# Designing a nanobody against a Cro/Cl family regulator

The target is a Cro/Cl family transcriptional regulator from Comamonadaceae: MKHAAFAKRASTEAGGPTALARALGKSPSEISQWISGRRPIPAACAASLEKLTSVTRQDLFPDQYTQIWPELAQPSTPGKEVGND

The starting nanobody, numbered sequentially along its chain, is: QVQLQESGGGLVQPGGSLRLSCAASGFTFSLHTMGWFRQAPGKEREFVAASSSRDGGTNYADSVKGRFTISTDNAKNTVYLQMNSLNSGDTAVYYCAARFGSDPFGRLEKDFFYWGQGTQVTVSS

Predicted complex (target, then binder):
Amino acid sequence: MKHAAFAKRASTEAGGPTALARALGKSPSEISQWISGRRPIPAACAASLEKLTSVTRQDLFPDQYTQIWPELAQPSTPGKEVGND
Amino acid sequence: QVQLQESGGGLVQPGGSLRLSCAASGFTFSLHTMGWFRQAPGKEREFVAASSSRDGGTNYADSVKGRFTISTDNAKNTVYLQMNSLNSGDTAVYYCAARFGSDPFGRLEKDFFYWGQGTQVTVSS
């Protein structure tokens, strides 16, 4: 659900799913699967989406992003840190 | 749907100046790299200039450095090409192009997904 909405936003910003797919090195079919909700956006794509779009790694993985990307564990938003280990 | 519409082409004398404009719609302008390519008769289309709206980077072909300036107006979703000190080698159809993303070093025609129909620039004595 939430990945589908973020994929749609990213696709709209690019001008369409084909342009987004090309920028990510993915097929348009993969982008369509994200938009339809059939598959989540892979964590491996999240940094590229953040560079290209308004969608952030924290948007995609709000509970896990500091575990996946430890460099994001710096306190810029108090009390919102992911990864209470 | 994405649309790119060039304007400002025409006939100019050597040493003269022209300003090309390209109005864009259908995507988030600030997340794209806008560029200009040109194609002279009998030649392959070549890179002229690109401007990344996100990081402010610009890139120019060696043949136009110091003479051409690319700029953008994000409020109008428009990219410009100011062309000064024009010579006969600048005669071409000029195309506005857009690439999603802000790679400041990408000059490849194949990386630009959206294209205008082109505007003719003719430099004749």

Every structure and binding outcome here is a computed prediction rather than a measurement.

## CDR1 and CDR3 along target residues 12 to 22

The binder's Leu31, in CDR1, rests against the target's Glu13. What does L31T do?

This mutant ranks far lower than the starting design, and no reliable bound structure emerges. Threonine is shorter and more polar than leucine, so it probably covers the nonpolar stem of the glutamate less well.

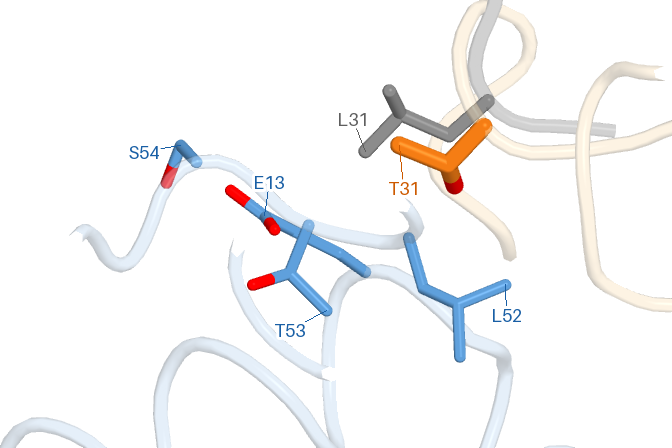
L31T, overlaid on the earlier design's pose, with the old side chain gray, the new one orange, and target residues Glu13, Leu52, Thr53 and Ser54 blue. Throughout, dashed lines are the polar contacts of just the one model drawn; the text follows the consensus of the predictions, so the two can differ.

The binder's Phe27 grazes target residues Thr12 to Gly15, while its Lys110 makes a backbone hydrogen bond to the target's Arg22. How do F27D and K110S fare together?

The pair is predicted to be strongly deleterious, leaving the binder's placement uncertain. Trading an aromatic ring for a charge may unsettle CDR1, but either change could be responsible.

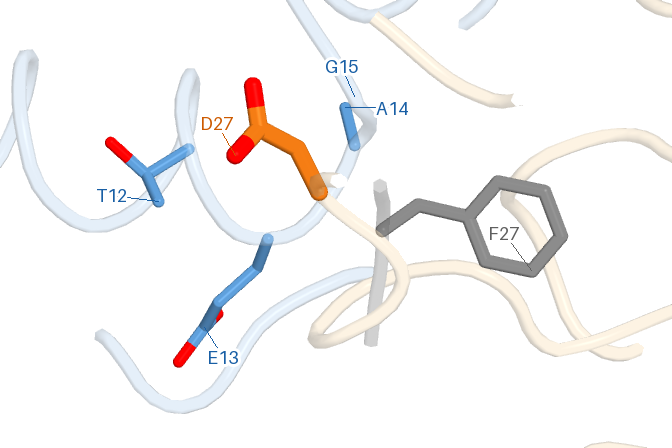
F27D, set on the earlier pose beside target residues Thr12 to Gly15.

In CDR3, Tyr114 hydrogen-bonds to the target backbone at Ala14 and Gly15 and lies against Gly15 and Ala19. What follows from Y114L?

It is expected to reduce affinity sharply, and yields no dependable complex. Leucine has neither the hydroxyl nor the flat ring, which likely suit the exposed backbone where the target's helix ends.

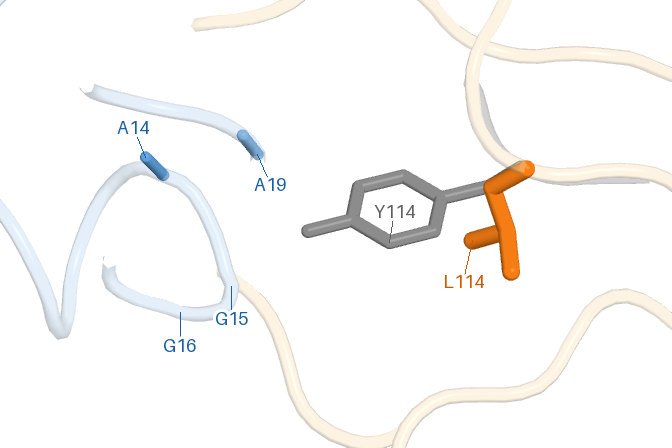
Y114L, superimposed on the earlier pose with the target's Ala14, Gly15, Gly16 and Ala19.

What if K110E alone reverses the charge of the binder's Lys110, whose backbone bonds to the target's Arg22?

The mutant scores far below the starting design and cannot be placed with confidence. Glutamate might seem a natural partner for arginine, and it keeps the same backbone, so the contact does not explain this result. Lysine may help maintain the shape of CDR3.

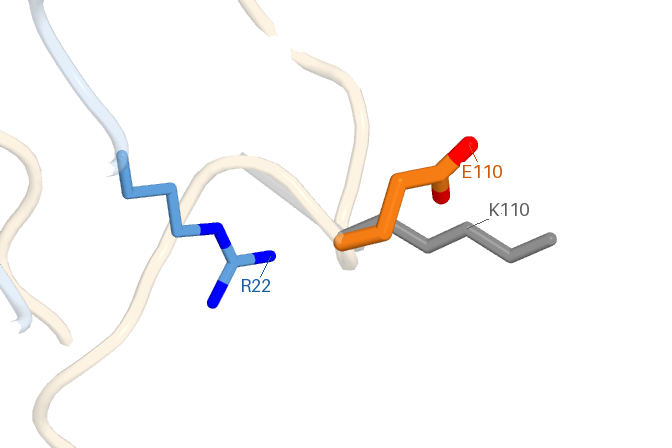
K110E and the target's Arg22, shown in the earlier design's pose.

The binder's Phe113 lies across Thr18, Ala19 and Arg22 on a target helix. Where does F113V rank?

It ranks far lower, with no trustworthy binding arrangement. Valine is still hydrophobic, but is probably too short to span the stretch of helix that the ring covers.

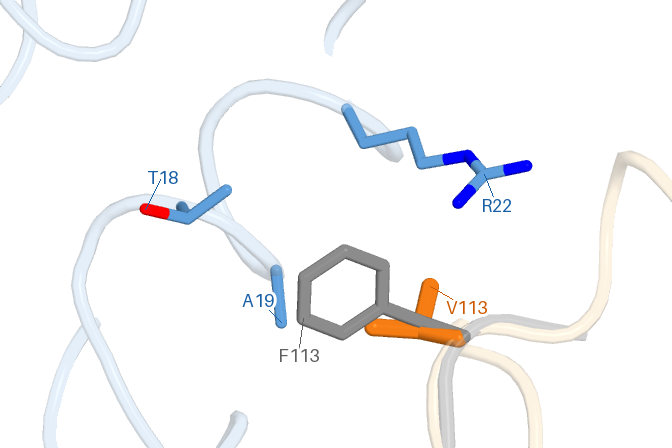
F113V, placed on the earlier pose next to target residues Thr18, Ala19 and Arg22.

## Position 100 and the surrounding loops

Phe100 in CDR3 meets a largely nonpolar target patch formed by Ala14, Leu20, Ala23, Leu52 and Thr53. What is the effect of F100I?

The change is predicted to be beneficial, and this mutant becomes the best design so far. Ile100 touches Ala14 and Leu52. Elsewhere, the binder's Leu31 gains contact with the target's Thr53, and its His32 loses a hydrogen bond to the Ala14 backbone. A smaller aliphatic residue may let the loops settle more comfortably, even though it covers less of the patch.

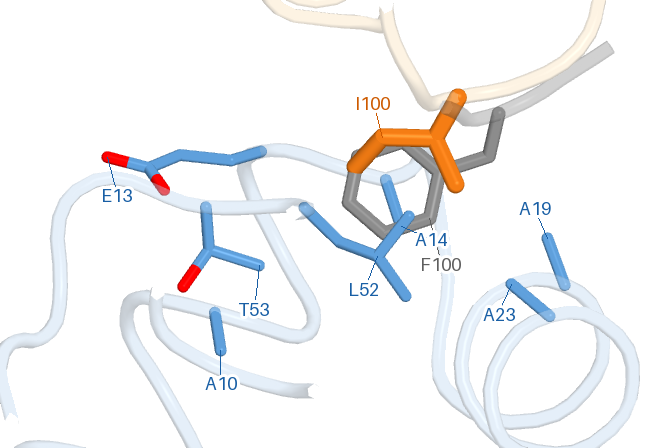
F100I among target residues including Ala14, Ala23, Leu52 and Thr53.

The binder's Ser53, in CDR2, has no lasting contact with the target. Does S53A make a difference?

It scores above the best design so far and is carried forward with F100I. Ala53 makes no steady contact either, so the interface offers no direct explanation. An effect on the conformation of CDR2 is one possibility.

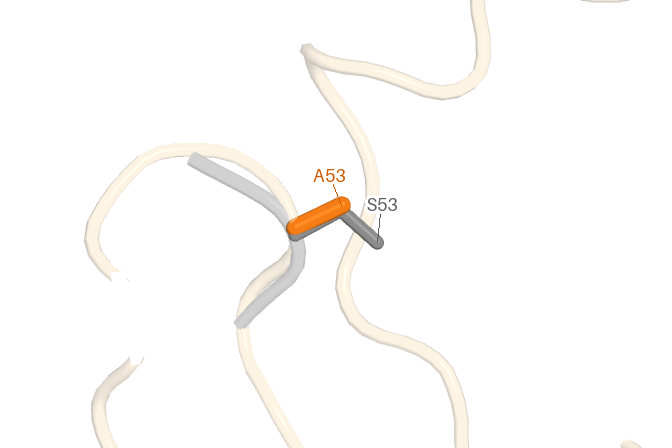
S53A, with no target residue near enough to be drawn.

The binder's Ile100 touches the target's Ala14 and Leu52, whereas Phe105, also in CDR3, has no consistent partner there. What comes of combining I100L and F105S?

The mutant ranks higher, and both changes are kept. Leu100 retains those contacts and adds Ala23, while Ser105 makes no steady contact. The binder's Arg54 loses a hydrogen bond it had been making to the target's Thr53 backbone. Leucine's shape may fit the patch better, though its contribution cannot be separated from that of F105S.

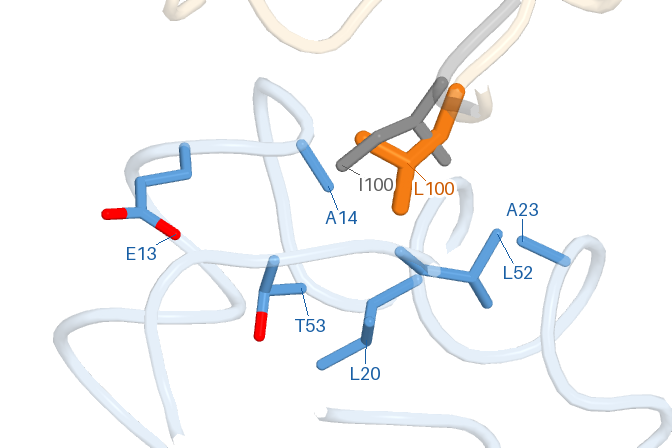
I100L with the target's Glu13, Ala14, Leu20, Ala23, Leu52 and Thr53.

His32 in CDR1 now simply leans on the target's Ala14. How does H32Y compare?

This change is expected to reduce affinity greatly. Tyr32 keeps the packing and even adds a hydrogen bond to the Ala14 backbone, so the contacts do not account for the drop. Perhaps the larger ring crowds the neighbouring binder loops.

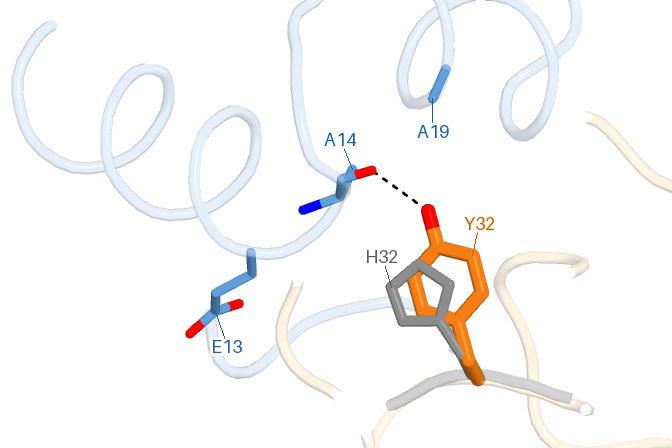
H32Y beside target residues Glu13, Ala14 and Ala19.

The binder's Leu100 sits against the target's Ala14, Ala23 and Leu52, and its Tyr114 bonds to the backbone of Ala14 and Gly15. What happens with L100M plus Y114F?

Together they score below the best design so far. Met100 touches the same residues as leucine, and Phe114 still rests on Gly15 and Ala19, but the hydrogen bonds are gone. The missing hydroxyl is a plausible cause, although methionine's greater flexibility could also carry a cost.

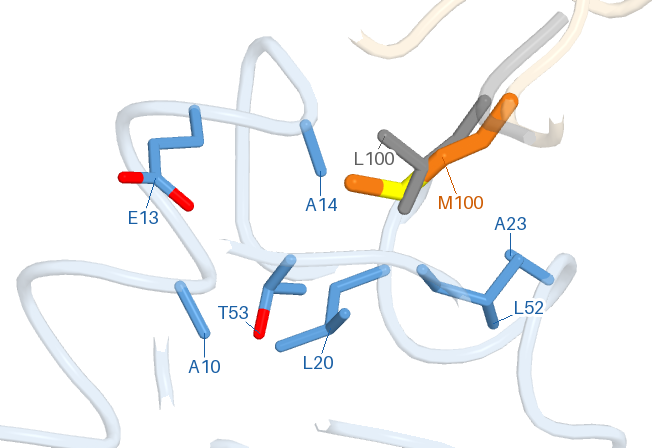
L100M amid target residues including Ala14, Leu20, Ala23 and Leu52.

## Around the target's Lys51, Leu52 and Ala14

Arg54 in CDR2 donates a hydrogen bond to the backbone of the target's Lys51. What is predicted for R54S?

The prediction is strongly deleterious, with no well-defined complex. Serine lacks arginine's length and positive charge, which may both suit the end of this target helix, where backbone carbonyls tend to be exposed.

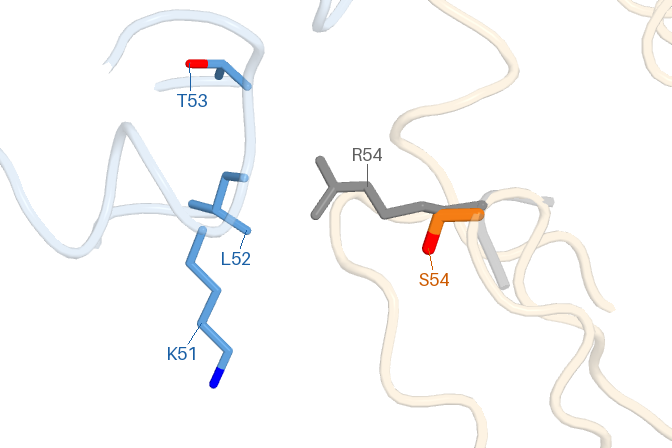
R54S, laid over the earlier pose near the target's Lys51, Leu52 and Thr53.

Gly101 in CDR3 only brushes the target's Leu52, while the binder's Tyr114 engages Ala14, Gly15 and Ala19. How does G101Y perform alongside Y114L?

This mutant ranks far lower, and its position on the target is unresolved. Y114L was already very unfavorable alone in the starting design, so the result says little about tyrosine at 101 beyond its failure to compensate.

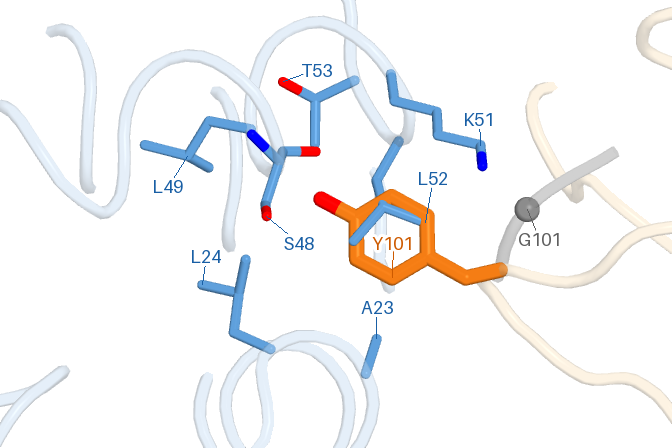
G101Y, mapped onto the earlier pose with target residues including Ala23, Leu24 and Leu52.

The binder's His32 touches the target's Ala14, whose backbone also accepts a hydrogen bond from Tyr114. What do H32D and Y114N do together?

A large reduction in affinity is expected, and no convincing bound structure appears. Asparagine can form hydrogen bonds but probably cannot match tyrosine's reach, while aspartate would put a charge beside a nonpolar alanine. Their separate effects are unknown.

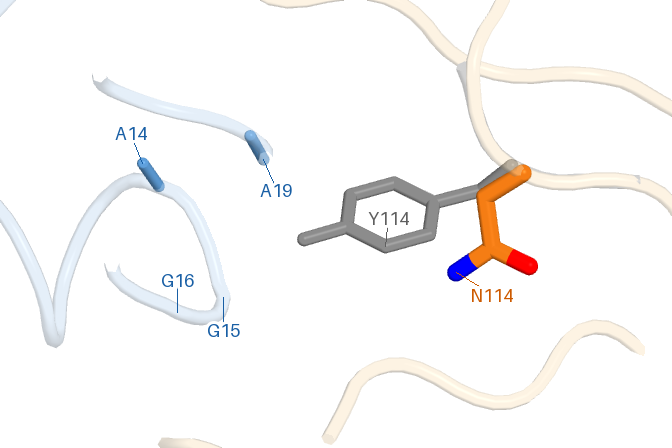
Y114N, overlaid on the earlier pose by the target's Ala14, Gly15, Gly16 and Ala19.

## The CDR1 and CDR2 margins

The binder's Phe27 makes only glancing contact with target residues Thr12 to Gly15. What is the result of F27A?

It scores far below the best design so far. Ala27 skims the same residues, the binder's His32 regains its bond to the Ala14 backbone, and Leu100 reaches the target's Leu20. None of that explains the decline, which suggests that the ring supports CDR1 from within the nanobody.

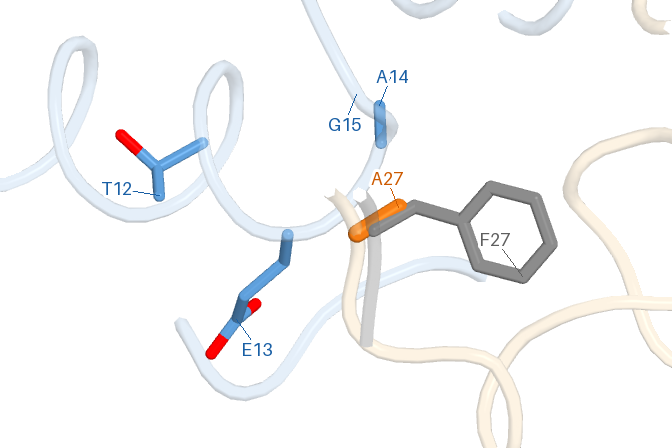
F27A alongside the target's Thr12, Glu13, Ala14 and Gly15.

Gly57 in CDR2 makes no persistent contact with the target. How does G57A turn out?

It is predicted to be neutral and is not carried forward. Ala57 has no steady partner either, but the binder's Arg54 loses its hydrogen bond to the target's Lys51. That bond alone is therefore unlikely to explain the large effect of R54S.

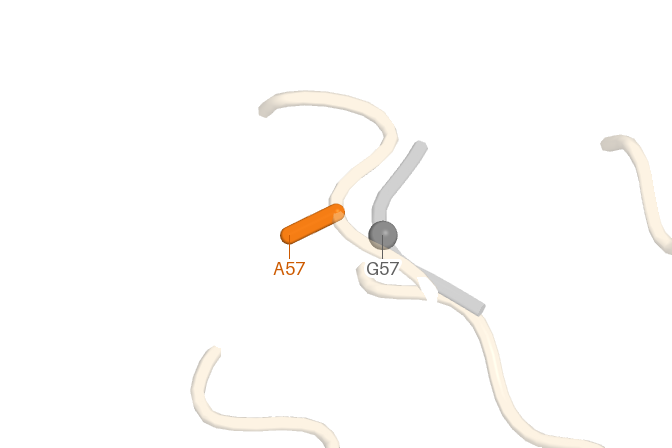
G57A, with no target residue within drawing distance.

Thr28 in CDR1 rests on the target's Glu13, and their backbones share a hydrogen bond. Where does T28Y land?

The mutant ranks lower. Tyr28 preserves both the bond and the packing, leaving the cause unclear. A bulky ring may simply be harder to accommodate here than compact threonine.

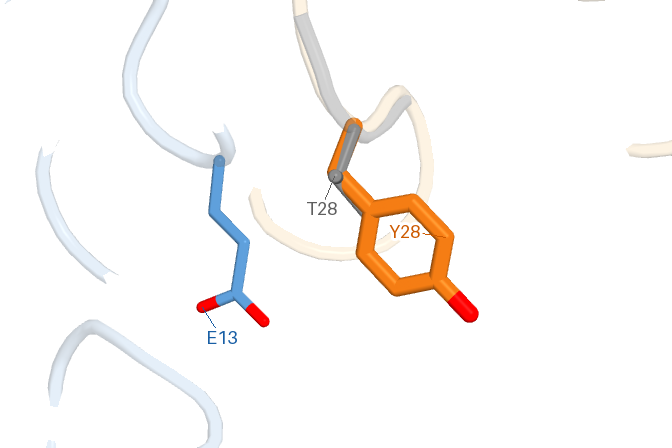
T28Y next to the target's Glu13.

## Packing against the target's helices

The binder's Leu31 contacts the target's Glu13 and Thr53, and its Leu100 contacts Ala14, Ala23 and Leu52. What is expected of L31N with L100W?

They are expected to reduce affinity substantially, and the binding geometry becomes uncertain. Tryptophan may be too large for a patch where isoleucine outranked phenylalanine, and polar asparagine may share the drawback of threonine at 31. Either could be enough.

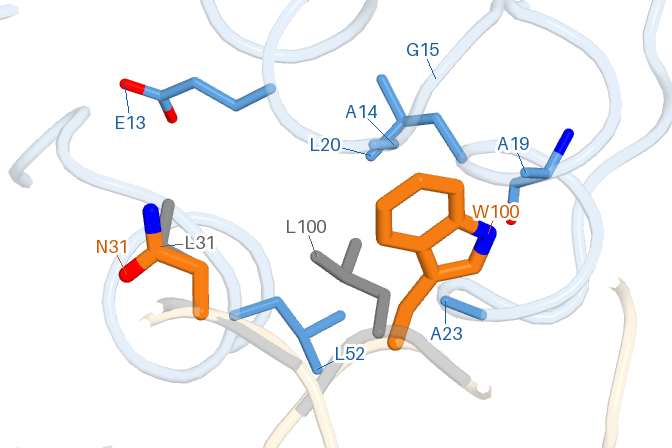
L31N and L100W, set on the earlier pose with target residues including Glu13, Ala14, Ala23 and Leu52.

The binder's Thr28 pairs with the target's Glu13, and its Phe113 covers Thr18, Ala19 and Arg22. How does a mutant with T28S and F113K score?

It scores far below the best design so far and has no reliable placement. Lysine would replace an aromatic surface with a positive charge near Arg22. That reading agrees with the sensitivity seen in F113V, though T28S may contribute too.

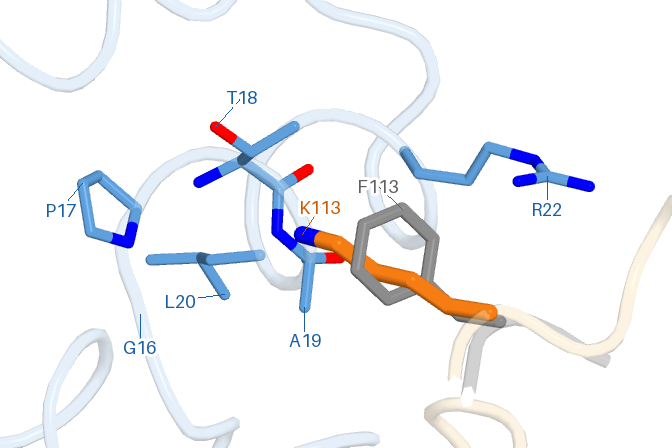
F113K, superimposed on the earlier pose with target residues including Thr18, Ala19 and Arg22.

## The whole interface

The best design overall carries S53A, F100L (by way of isoleucine) and F105S. It ranks far higher than the starting design, and its interface is predicted with confidence.

Its sequence is: QVQLQESGGGLVQPGGSLRLSCAASGFTFSLHTMGWFRQAPGKEREFVAASSARDGGTNYADSVKGRFTISTDNAKNTVYLQMNSLNSGDTAVYYCAARLGSDPSGRLEKDFFYWGQGTQVTVSS

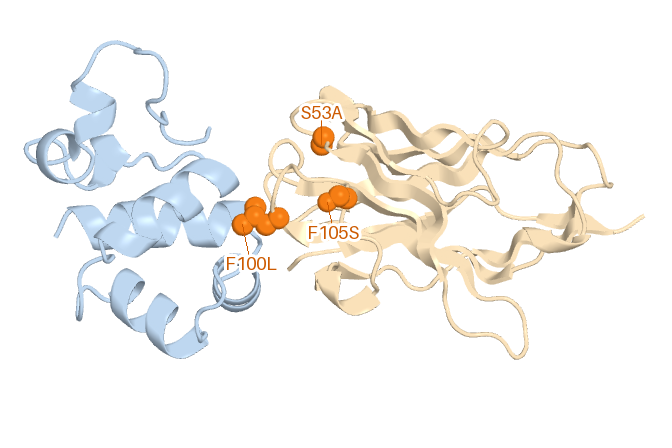
The final complex, with the target pale blue, the binder pale orange and the side chains that differ from the start shown as orange spheres.

The predictions favor a binder that combines nonpolar packing with hydrogen bonds to the target's backbone. In CDR3, that means a medium-sized aliphatic residue at 100 against the target's Ala14 and Leu52, phenylalanine at 113 across Thr18, Ala19 and Arg22, and tyrosine at 114 reaching the backbone of Ala14 and Gly15. In CDR1, compact Thr28, hydrophobic Leu31 and the modest ring of His32 are preferred around the target's Glu13 and Ala14.

They also favor keeping the binder's aromatic Phe27 and positively charged Arg54 and Lys110, along with alanine at 53, although direct contacts do not fully explain these preferences. Ser105 is supported only in combination with Leu100. The changes to avoid, by these predictions, are removing the rings at binder positions 27, 113 or 114, making 31 polar, shortening 54 to serine, reversing the charge at 110, and placing bulky aromatics at 28, 32 or 100.